# Reading the interface between a minibinder and a Lentisphaeria hydrolase

The surface this binder covers takes in the target's N-terminal loop and the strand after it, a second strand with neighbouring loops, and helices near the C-terminus. The target is a hydrolase from Lentisphaeria, or possibly one domain of it, and the binder has 63 residues.

Target sequence: MKNFFKKKNANPITVDIPIRPLTIAIDFDGTCVEHKYPDIGKEMPGASQTLRSLALREHRLILWTCREDFPDNPEAQYLSEAIQWFKEREIPLAGINKVPVEFDFRGEVGGRKPVFDMVIDDTNFGGFPGWPTIHYTLTGMPLI

Starting binder: MHILNKEQLRDLVKIMPFFDPETGELLDVDPDDVEKIGEDDDYDIWLAYLKKDDHPVIIRVPR

Co-folded model of the target and the binder:
């Protein structure tokens, strides 16, 4: 039996993997840490090490979270607590729930939908591959 | 210079959104059906397919 070719006569769609620093949306609960909202769960294996590696390679990490701060309740500063988690782990963030204009190809006009090159979120349709896999895929080096 | 093998590309396809450059439509690329078909000075050339209708997608990976 000869190999079956799928739609070999169709005009293919061409996409490029970028060679430039990426703007990457990073979810928090269920992605960087186990689900425990509003508390902060246990760090997912390899999360902080991977995120530091991506930041060292000049990728722009955007915290993209449903967490908010509630100004009338000092004990409900859930966004600030997540931001502190990254700070304590020396993971620089290029933005919090927004992409800075300098990284938006639409310029000053911008828009409500942020422009991300990539989204890392445990709810992505294809599933969450785990931080060791993400690290190897994006850096070419195993997670140590 | 990154050299992706089949496993690396499969994993990347799972986590990276691909958009049609003409329409802006999100492409649902099948990560389990990728194959390197060539290379040039600048790119490794991979063939994949959309899950929906097996429409071919060329993925160019920088060398």
């Amino acid at each position: 039996m000869k190999n079956f070719f799928k739609k070999k006569n169709a005009n293919p769609i061409t996409v490029d993997i970028p060679i430039r620093p990426l703007t990457i949306a990073i979810d928090f609960d269920g992605t960087c840490v186990e689900h425990k909202y509003p508390d902060i769960g246990k760090e997912m294996p390899g999360a902080s090490q991977t995120l530091r590696s991506l930041a060292l390679r000049e990728h722009r990490l955007i915290l993209w979270t449903c967490r908010e701060d509630f100004p009338d309740n000092p004990e409900a500063q859930y966004l600030s607590e997540a931001i502190q988690w990254f700070k304590e782990r020396e993971i620089p963030l290029a933005g919090i729930n927004k992409v800075p204009v300098e990284f938006d190809f639409r310029g000053e006009v911008g828009g409500r939908k942020p422009v991300f090159d990539m989204v890392i979120d445990d709810t992505n349709f294809g599933g969450f591959p785990g931080w060791p896999t993400i690290h190897y895929t994006l850096t070419g080096m195993p997670l140590i | 210079m990154h050299i992706l093998n089949k496993e690396q590309l499969r994993d990347l396809v799972k986590i990276m959104p691909f958009f049609d450059p003409e329409t802006g439509e999100l492409l649902d690329v099948d990560p389990d059906d990728v194959e390197k078909i060539g290379e040039d000075d600048d790119y490794d050339i991979w063939l994949a397919y959309l899950k929906k209708d097996d429409h071919p997608v060329i993925i160019r990976v920088p060398r």

Every structure and binding effect here comes from computation, not experiment. Each variant is made from the current lead, the best design so far, and compared with it. Replacements always refer to the binder. The first lead is the starting design, which has no reliably modelled pose.

## 1. p.Ile15Met

Binder Ile15, in the first helix, has no assignable contacts. What happens to binding when p.Ile15Met is introduced?

Predicted binding stays put, and the lead is unchanged. Met15 finds no lasting partner on the target, so its longer, flexible side chain apparently has nothing to grip.

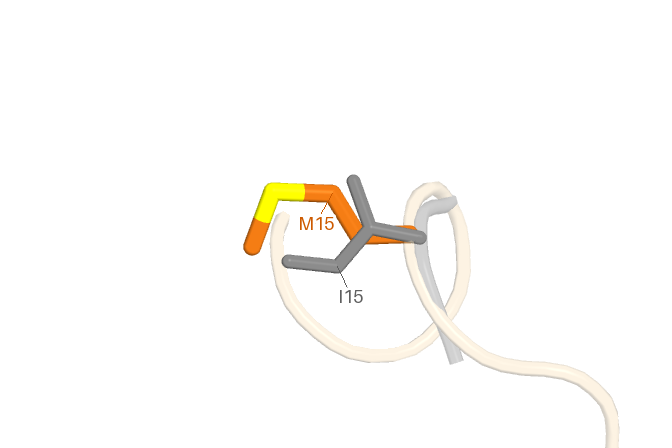
Binder p.Ile15Met, with no target residue near enough to draw; close-ups show the old side chain in gray, the new in orange and target residues in blue. The close-ups each come from a single predicted structure, whose polar contacts are dashed; only those that persist from model to model count as bonds in the text.

## 2. p.Phe18Met

Binder Phe18 lies in a loop, its partners unknown. Could p.Phe18Met give a tighter hold?

No, the modelled hold stays similar, and the lead stands. Met18 rests against target Val15 and Ile17, but exchanging one hydrophobic side chain for another seems to add little.

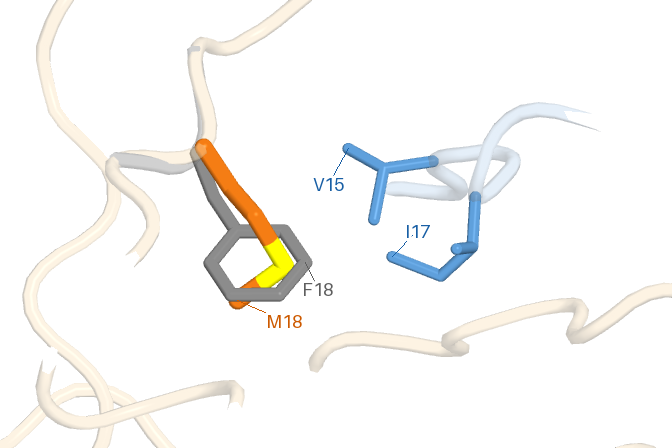
Binder p.Phe18Met beside target Val15 and Ile17.

## 3. p.Leu12Ala and p.Asp53Glu

Neither helical Leu12 nor loop residue Asp53 has known target contacts. With p.Leu12Ala and p.Asp53Glu, does the binder become less sticky?

No, it is predicted to be about equally sticky, and neither replacement is kept. The pose remains uncertain, so contacts offer no explanation.

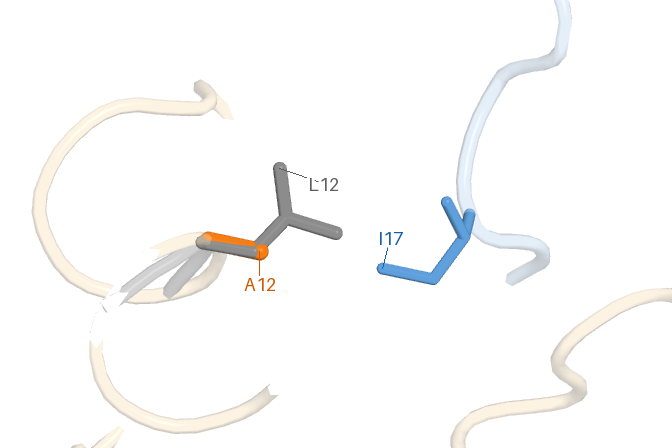
Binder p.Leu12Ala beside target Ile17.

## 4. p.Gln8Asn and p.Ile58Pro

Binder Gln8 sits in the first helix and Ile58 in the third strand, both without defined partners. Is p.Gln8Asn with p.Ile58Pro a gain, a loss or neutral?

It is a predicted loss and is discarded. No reliable pose emerges. Proline lacks a backbone NH and may disrupt the strand, though the two replacements cannot be separated.

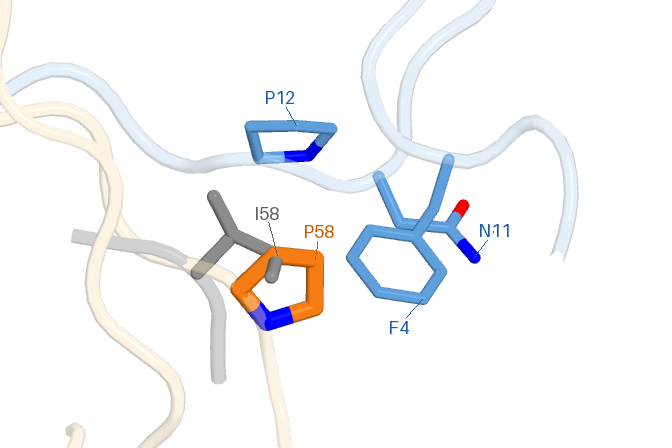
Binder p.Ile58Pro beside target Phe4, Asn11 and Pro12.

## 5. p.Gln8Arg and p.Phe18Pro

Binder Gln8 and Phe18 still have no assignable contacts. Which way does affinity move with p.Gln8Arg and p.Phe18Pro?

Computed affinity goes essentially nowhere, and the lead remains. Arg8 hydrogen-bonds to the backbone of target Tyr136 and Thr137 and lies against both and Gly140, while Pro18 meets target Val15. Plausible contacts alone do not guarantee improvement.

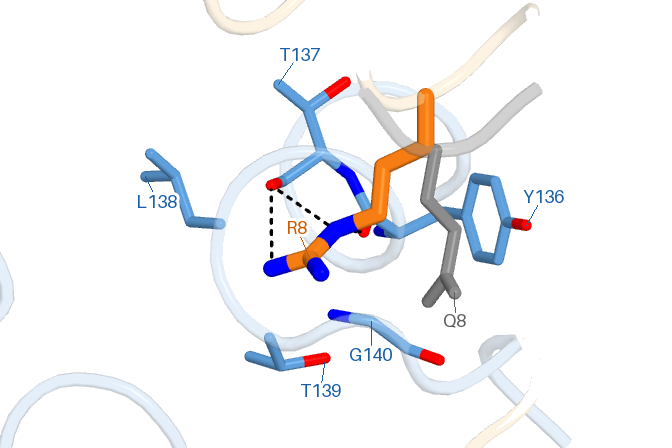
Binder p.Gln8Arg beside target Tyr136 to Gly140.

## 6. p.Pro17Leu

Binder Pro17 occupies the loop after the first helix, with no established partner. What does p.Pro17Leu do to binding?

Predicted binding increases greatly, and this variant becomes the current lead. Leu17 packs against target Phe116, Asp117 and Val119 and forms a backbone hydrogen bond with Asp117. Leucine supplies both a larger hydrophobic side chain and the NH that proline lacks, which probably helps anchor the loop beside the target's strand.

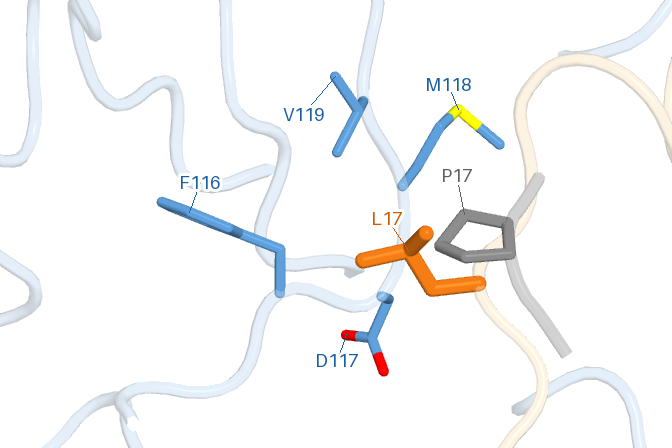
Binder p.Pro17Leu beside target Phe116, Asp117, Met118 and Val119.

## 7. p.His2Arg and p.Asp54Gly

Binder His2, in the N-terminal loop, shares a backbone hydrogen bond with target Thr137 and touches Gly140. Asp54, in the third strand, touches target Lys6. Could p.His2Arg with p.Asp54Gly tighten the hold?

Yes, the predicted hold is tighter, and both replacements enter the lead. Arg2 only grazes target Tyr136, Thr137 and Gly140. Gly54 forms a backbone hydrogen bond with target Lys7, which binder Asp53 and Pro56 now also touch. Meanwhile, binder Asp11 leaves target Pro129, and binder Lys14 loses hydrogen bonds to target Asn124 and Gly126. Glycine's flexibility may let the strand approach more closely, but neither replacement is tested alone.

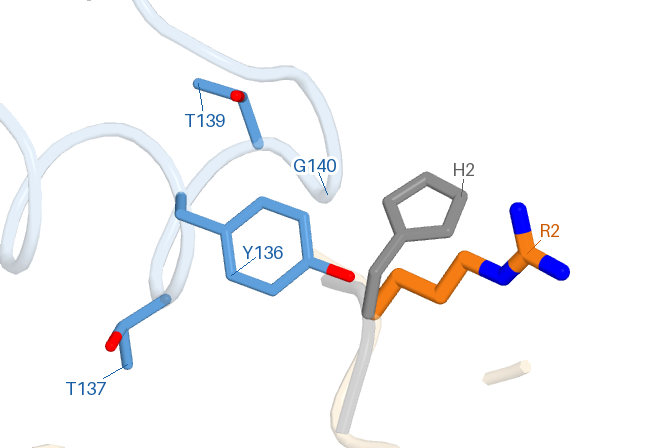
Binder p.His2Arg beside target Tyr136, Thr137, Thr139 and Gly140.

## 8. p.Ile59Gln

Binder Ile59, in the third strand, nestles against target Val15 and Ile17. Does p.Ile59Gln make the binder less sticky?

Yes, far less sticky by prediction, and the variant is dropped. The pose is no longer reliable. A polar amide probably suits this hydrophobic patch poorly, and glutamine also favors strands less than isoleucine does.

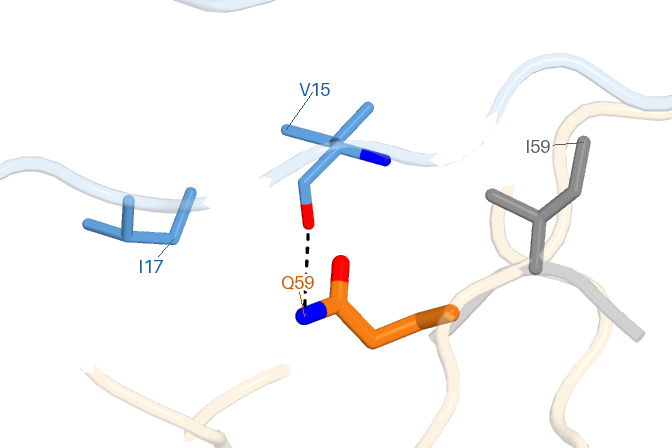
Binder p.Ile59Gln beside target Val15 and Ile17.

## 9. p.Tyr49Phe

Binder Tyr49, in the second strand, leans on target Lys6. Does p.Tyr49Phe count as a gain, a loss or neutral?

It is predicted to be neutral and is not kept. Phe49 retains the contact, suggesting that the hydroxyl is dispensable. Binder Asp53 stops touching target Lys7, at no evident cost.

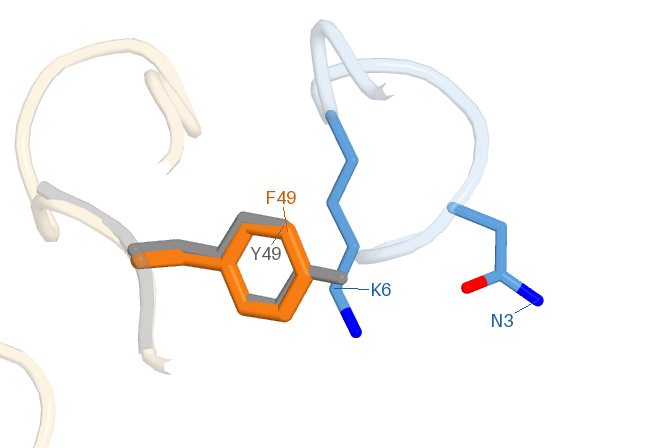
Binder p.Tyr49Phe beside target Asn3 and Lys6.

## 10. p.Pro21Gln and p.Asp30Pro

Binder Pro21 brushes target Ile13 and Thr14, while Asp30, also in a loop, has no steady partner. Where does affinity go with p.Pro21Gln and p.Asp30Pro?

Computed affinity moves sharply downward, and the lead stands. The pose becomes uncertain, which such sparse contacts do not explain. Removing one proline and adding another may reshape the binder's loop, with either or both responsible.

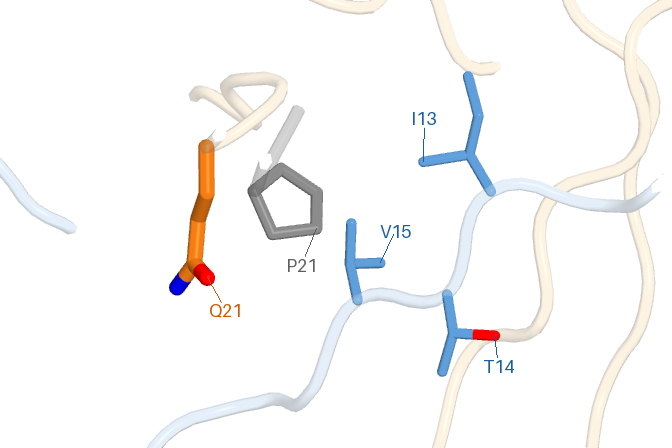
Binder p.Pro21Gln beside target Ile13, Thr14 and Val15.

## 11. p.Ile3Arg

Binder Ile3, in the N-terminal loop, just reaches target Thr137. How does binding respond to p.Ile3Arg?

Predicted binding decreases, so Ile3 stays. Arg3 makes no persistent target contact, and binder Met1 loses its packing against target Leu138, although binder Lys14 gains a hydrogen bond and packing with target Gly126. Isoleucine may help position the binder's N-terminus.

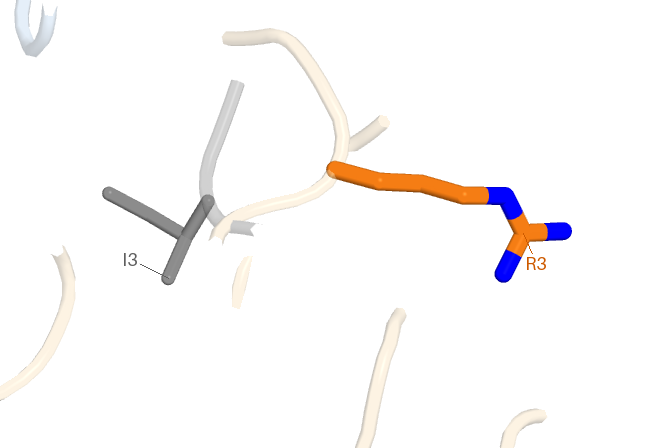
Binder p.Ile3Arg, with no target residue near enough to draw.

## 12. p.Gln8Arg

In the current lead, helical Gln8 rests on target Tyr136. Could p.Gln8Arg alone give a tighter hold?

No, the modelled hold is similar, and Gln8 remains. Arg8 again hydrogen-bonds to the backbone of target Tyr136 and Thr137 and packs against both, while binder Met1 leaves target Ile17. The new bonds may merely replace bonds to water.

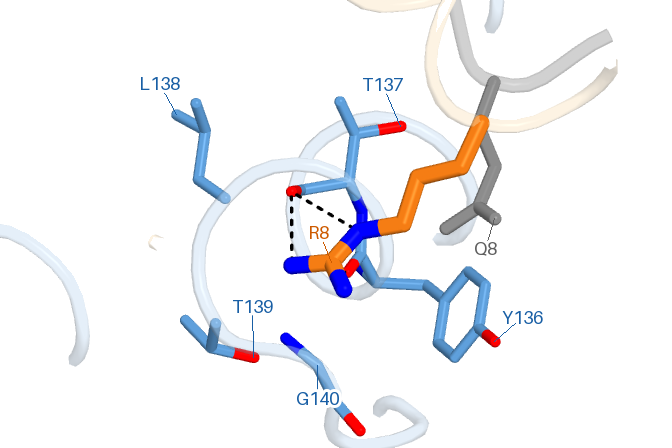
Binder p.Gln8Arg beside target Tyr136 to Gly140.

## 13. p.Ile15Met

Helical Ile15 of the binder now touches target Met118 and Phe125 and shares a backbone hydrogen bond with Val119. Does p.Ile15Met leave the binder less sticky?

No, it is predicted to be stickier, and the variant becomes the lead. Met15 keeps those contacts and also reaches target Ile120, Ile134 and Leu138, while binder Asp11 regains target Pro129. The longer, unbranched side chain appears to fill a hydrophobic pocket. The same replacement makes no difference in variant 1, presumably because that binder is not yet seated against the pocket.

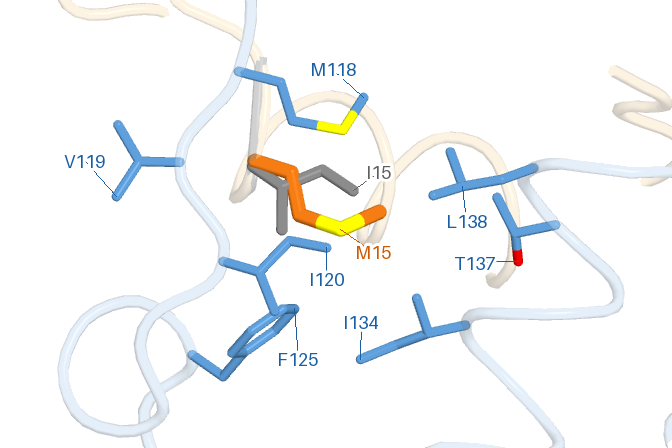
Binder p.Ile15Met among target Met118, Val119, Ile120, Phe125, Ile134, Thr137 and Leu138.

## 14. p.Asp30Glu

Binder loop residue Asp30 now forms a salt bridge with target Lys2. Is p.Asp30Glu a gain, a loss or neutral?

The prediction is neutral, and Asp30 stays. Glu30 has no steady contact, while binder Tyr49 picks up target Lys8. The salt bridge, on the target's probably mobile N-terminus, seems to contribute little.

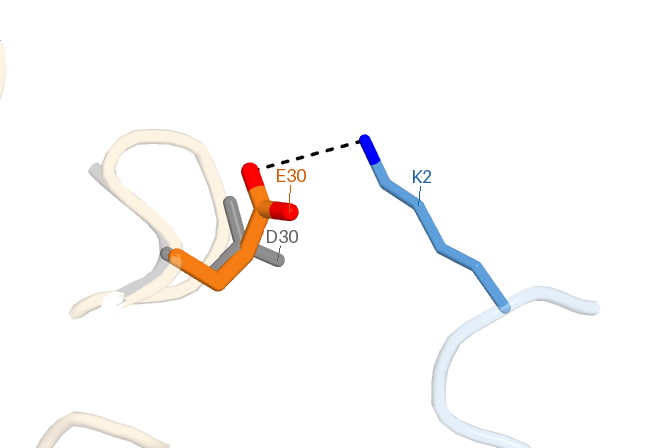
Binder p.Asp30Glu beside target Lys2.

## 15. p.Ile58Lys

Binder strand residue Ile58 touches target Pro12 and Thr14 and pairs through its backbone with Ile13 and Val15. Which way does p.Ile58Lys move affinity?

Expected affinity stays level, and the lead is unchanged. Lys58 preserves all these contacts, its hydrocarbon stem probably standing in for isoleucine.

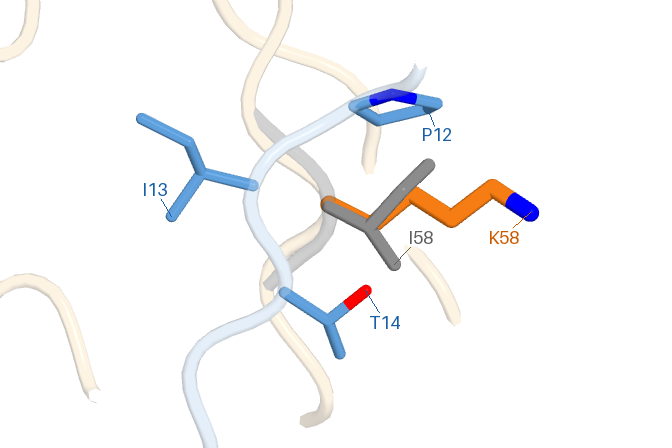
Binder p.Ile58Lys beside target Pro12, Ile13 and Thr14.

## 16. p.Phe19His

Binder loop residue Phe19 lies against target Arg106 and Val115. What happens to binding with p.Phe19His?

Predicted binding holds steady, and Phe19 stays. His19 still packs against target Arg106 and adds a hydrogen bond to it, but loses Val115. The polar gain may offset the hydrophobic loss.

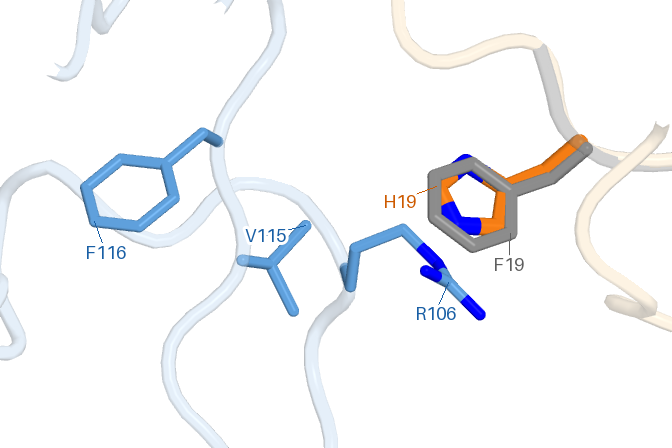
Binder p.Phe19His beside target Arg106, Val115 and Phe116.

## 17. p.Leu17Phe and p.Arg60Phe

Binder loop residue Leu17 contacts target Phe116, Asp117 and Val119. Strand residue Arg60 touches target Thr14, forms a salt bridge with Asp16 and pairs through its backbone with Val15 and Ile17. Could p.Leu17Phe with p.Arg60Phe tighten the hold?

No, the predicted hold is much looser, and both are rejected. Phe17 keeps leucine's contacts and adds target Met118. Phe60 keeps the packing and backbone bonds but cannot form the salt bridge. Elsewhere, binder Met1 loses its backbone bond to target Leu138, binder Ile58 leaves target Thr14, and binder Val57 meets target Ile13. Lost charge pairing, crowding at position 17, or both could be responsible.

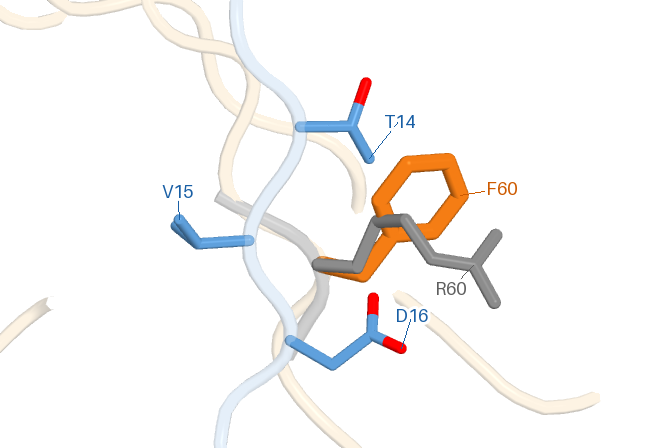
Binder p.Arg60Phe beside target Thr14, Val15 and Asp16.

## 18. p.Ile58Ser

Binder Ile58 still lies over target Pro12 and Thr14, its backbone paired with Ile13 and Val15. Does p.Ile58Ser make the binder less sticky?

No, modelled stickiness is about equal, and Ile58 stays. Ser58 loses the packing but keeps the backbone bonds, and binder Val57 gains contact with target Val15. Taken with the lysine and proline variants, this suggests that the backbone matters more here than the side chain.

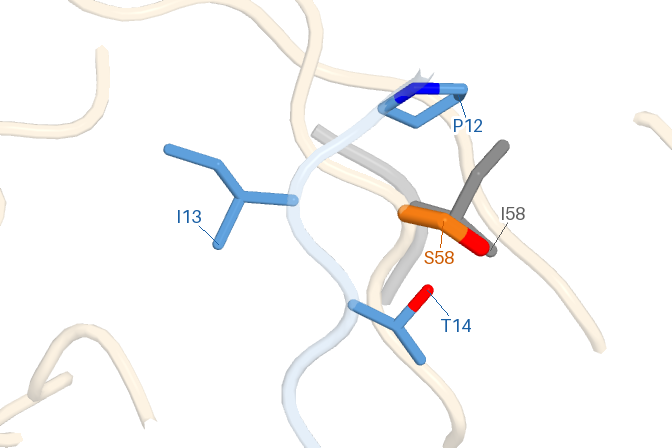
Binder p.Ile58Ser beside target Pro12, Ile13 and Thr14.

## What this target wants from a binder

The best design overall is variant 13, carrying p.His2Arg, p.Ile15Met, p.Pro17Leu and p.Asp54Gly. It is predicted to bind far better than the start, with a confidently modelled interface.

Final binder: MRILNKEQLRDLVKMMLFFDPETGELLDVDPDDVEKIGEDDDYDIWLAYLKKDGHPVIIRVPR

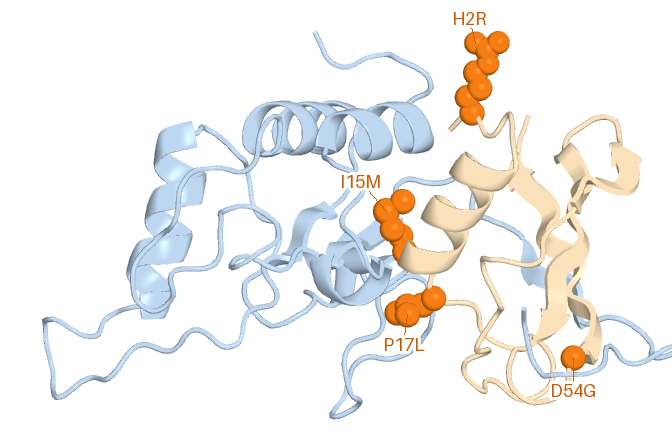
The final complex, with the target in pale blue, the binder in pale orange and side chains that differ from the start as orange spheres.

The predictions favor backbone pairing reinforced by hydrophobic packing in two main regions. In one, binder positions 15 and 17 hydrogen-bond to target Val119 and Asp117. Leucine suits position 17, beside target Phe116, and methionine suits position 15, reaching the pocket of target Met118, Ile120, Phe125, Ile134 and Leu138.

In the other, the binder's third strand runs along target Ile13 to Ile17. The predictions favor hydrophobic isoleucine at binder position 59 and, less certainly, arginine at 60 opposite target Asp16. Position 58 accepts isoleucine, lysine or serine. Binder Arg2 and Gly54, which bond to the target's backbone at the edges, are favored as a pair.

The predictions argue against proline at binder position 17, glutamine at 59 and arginine at 3. They also disfavor, as pairs, Asn8 with Pro58, Gln21 with Pro30, and Phe17 with Phe60. Added polar contacts at binder positions 8 and 19 bring no clear predicted benefit.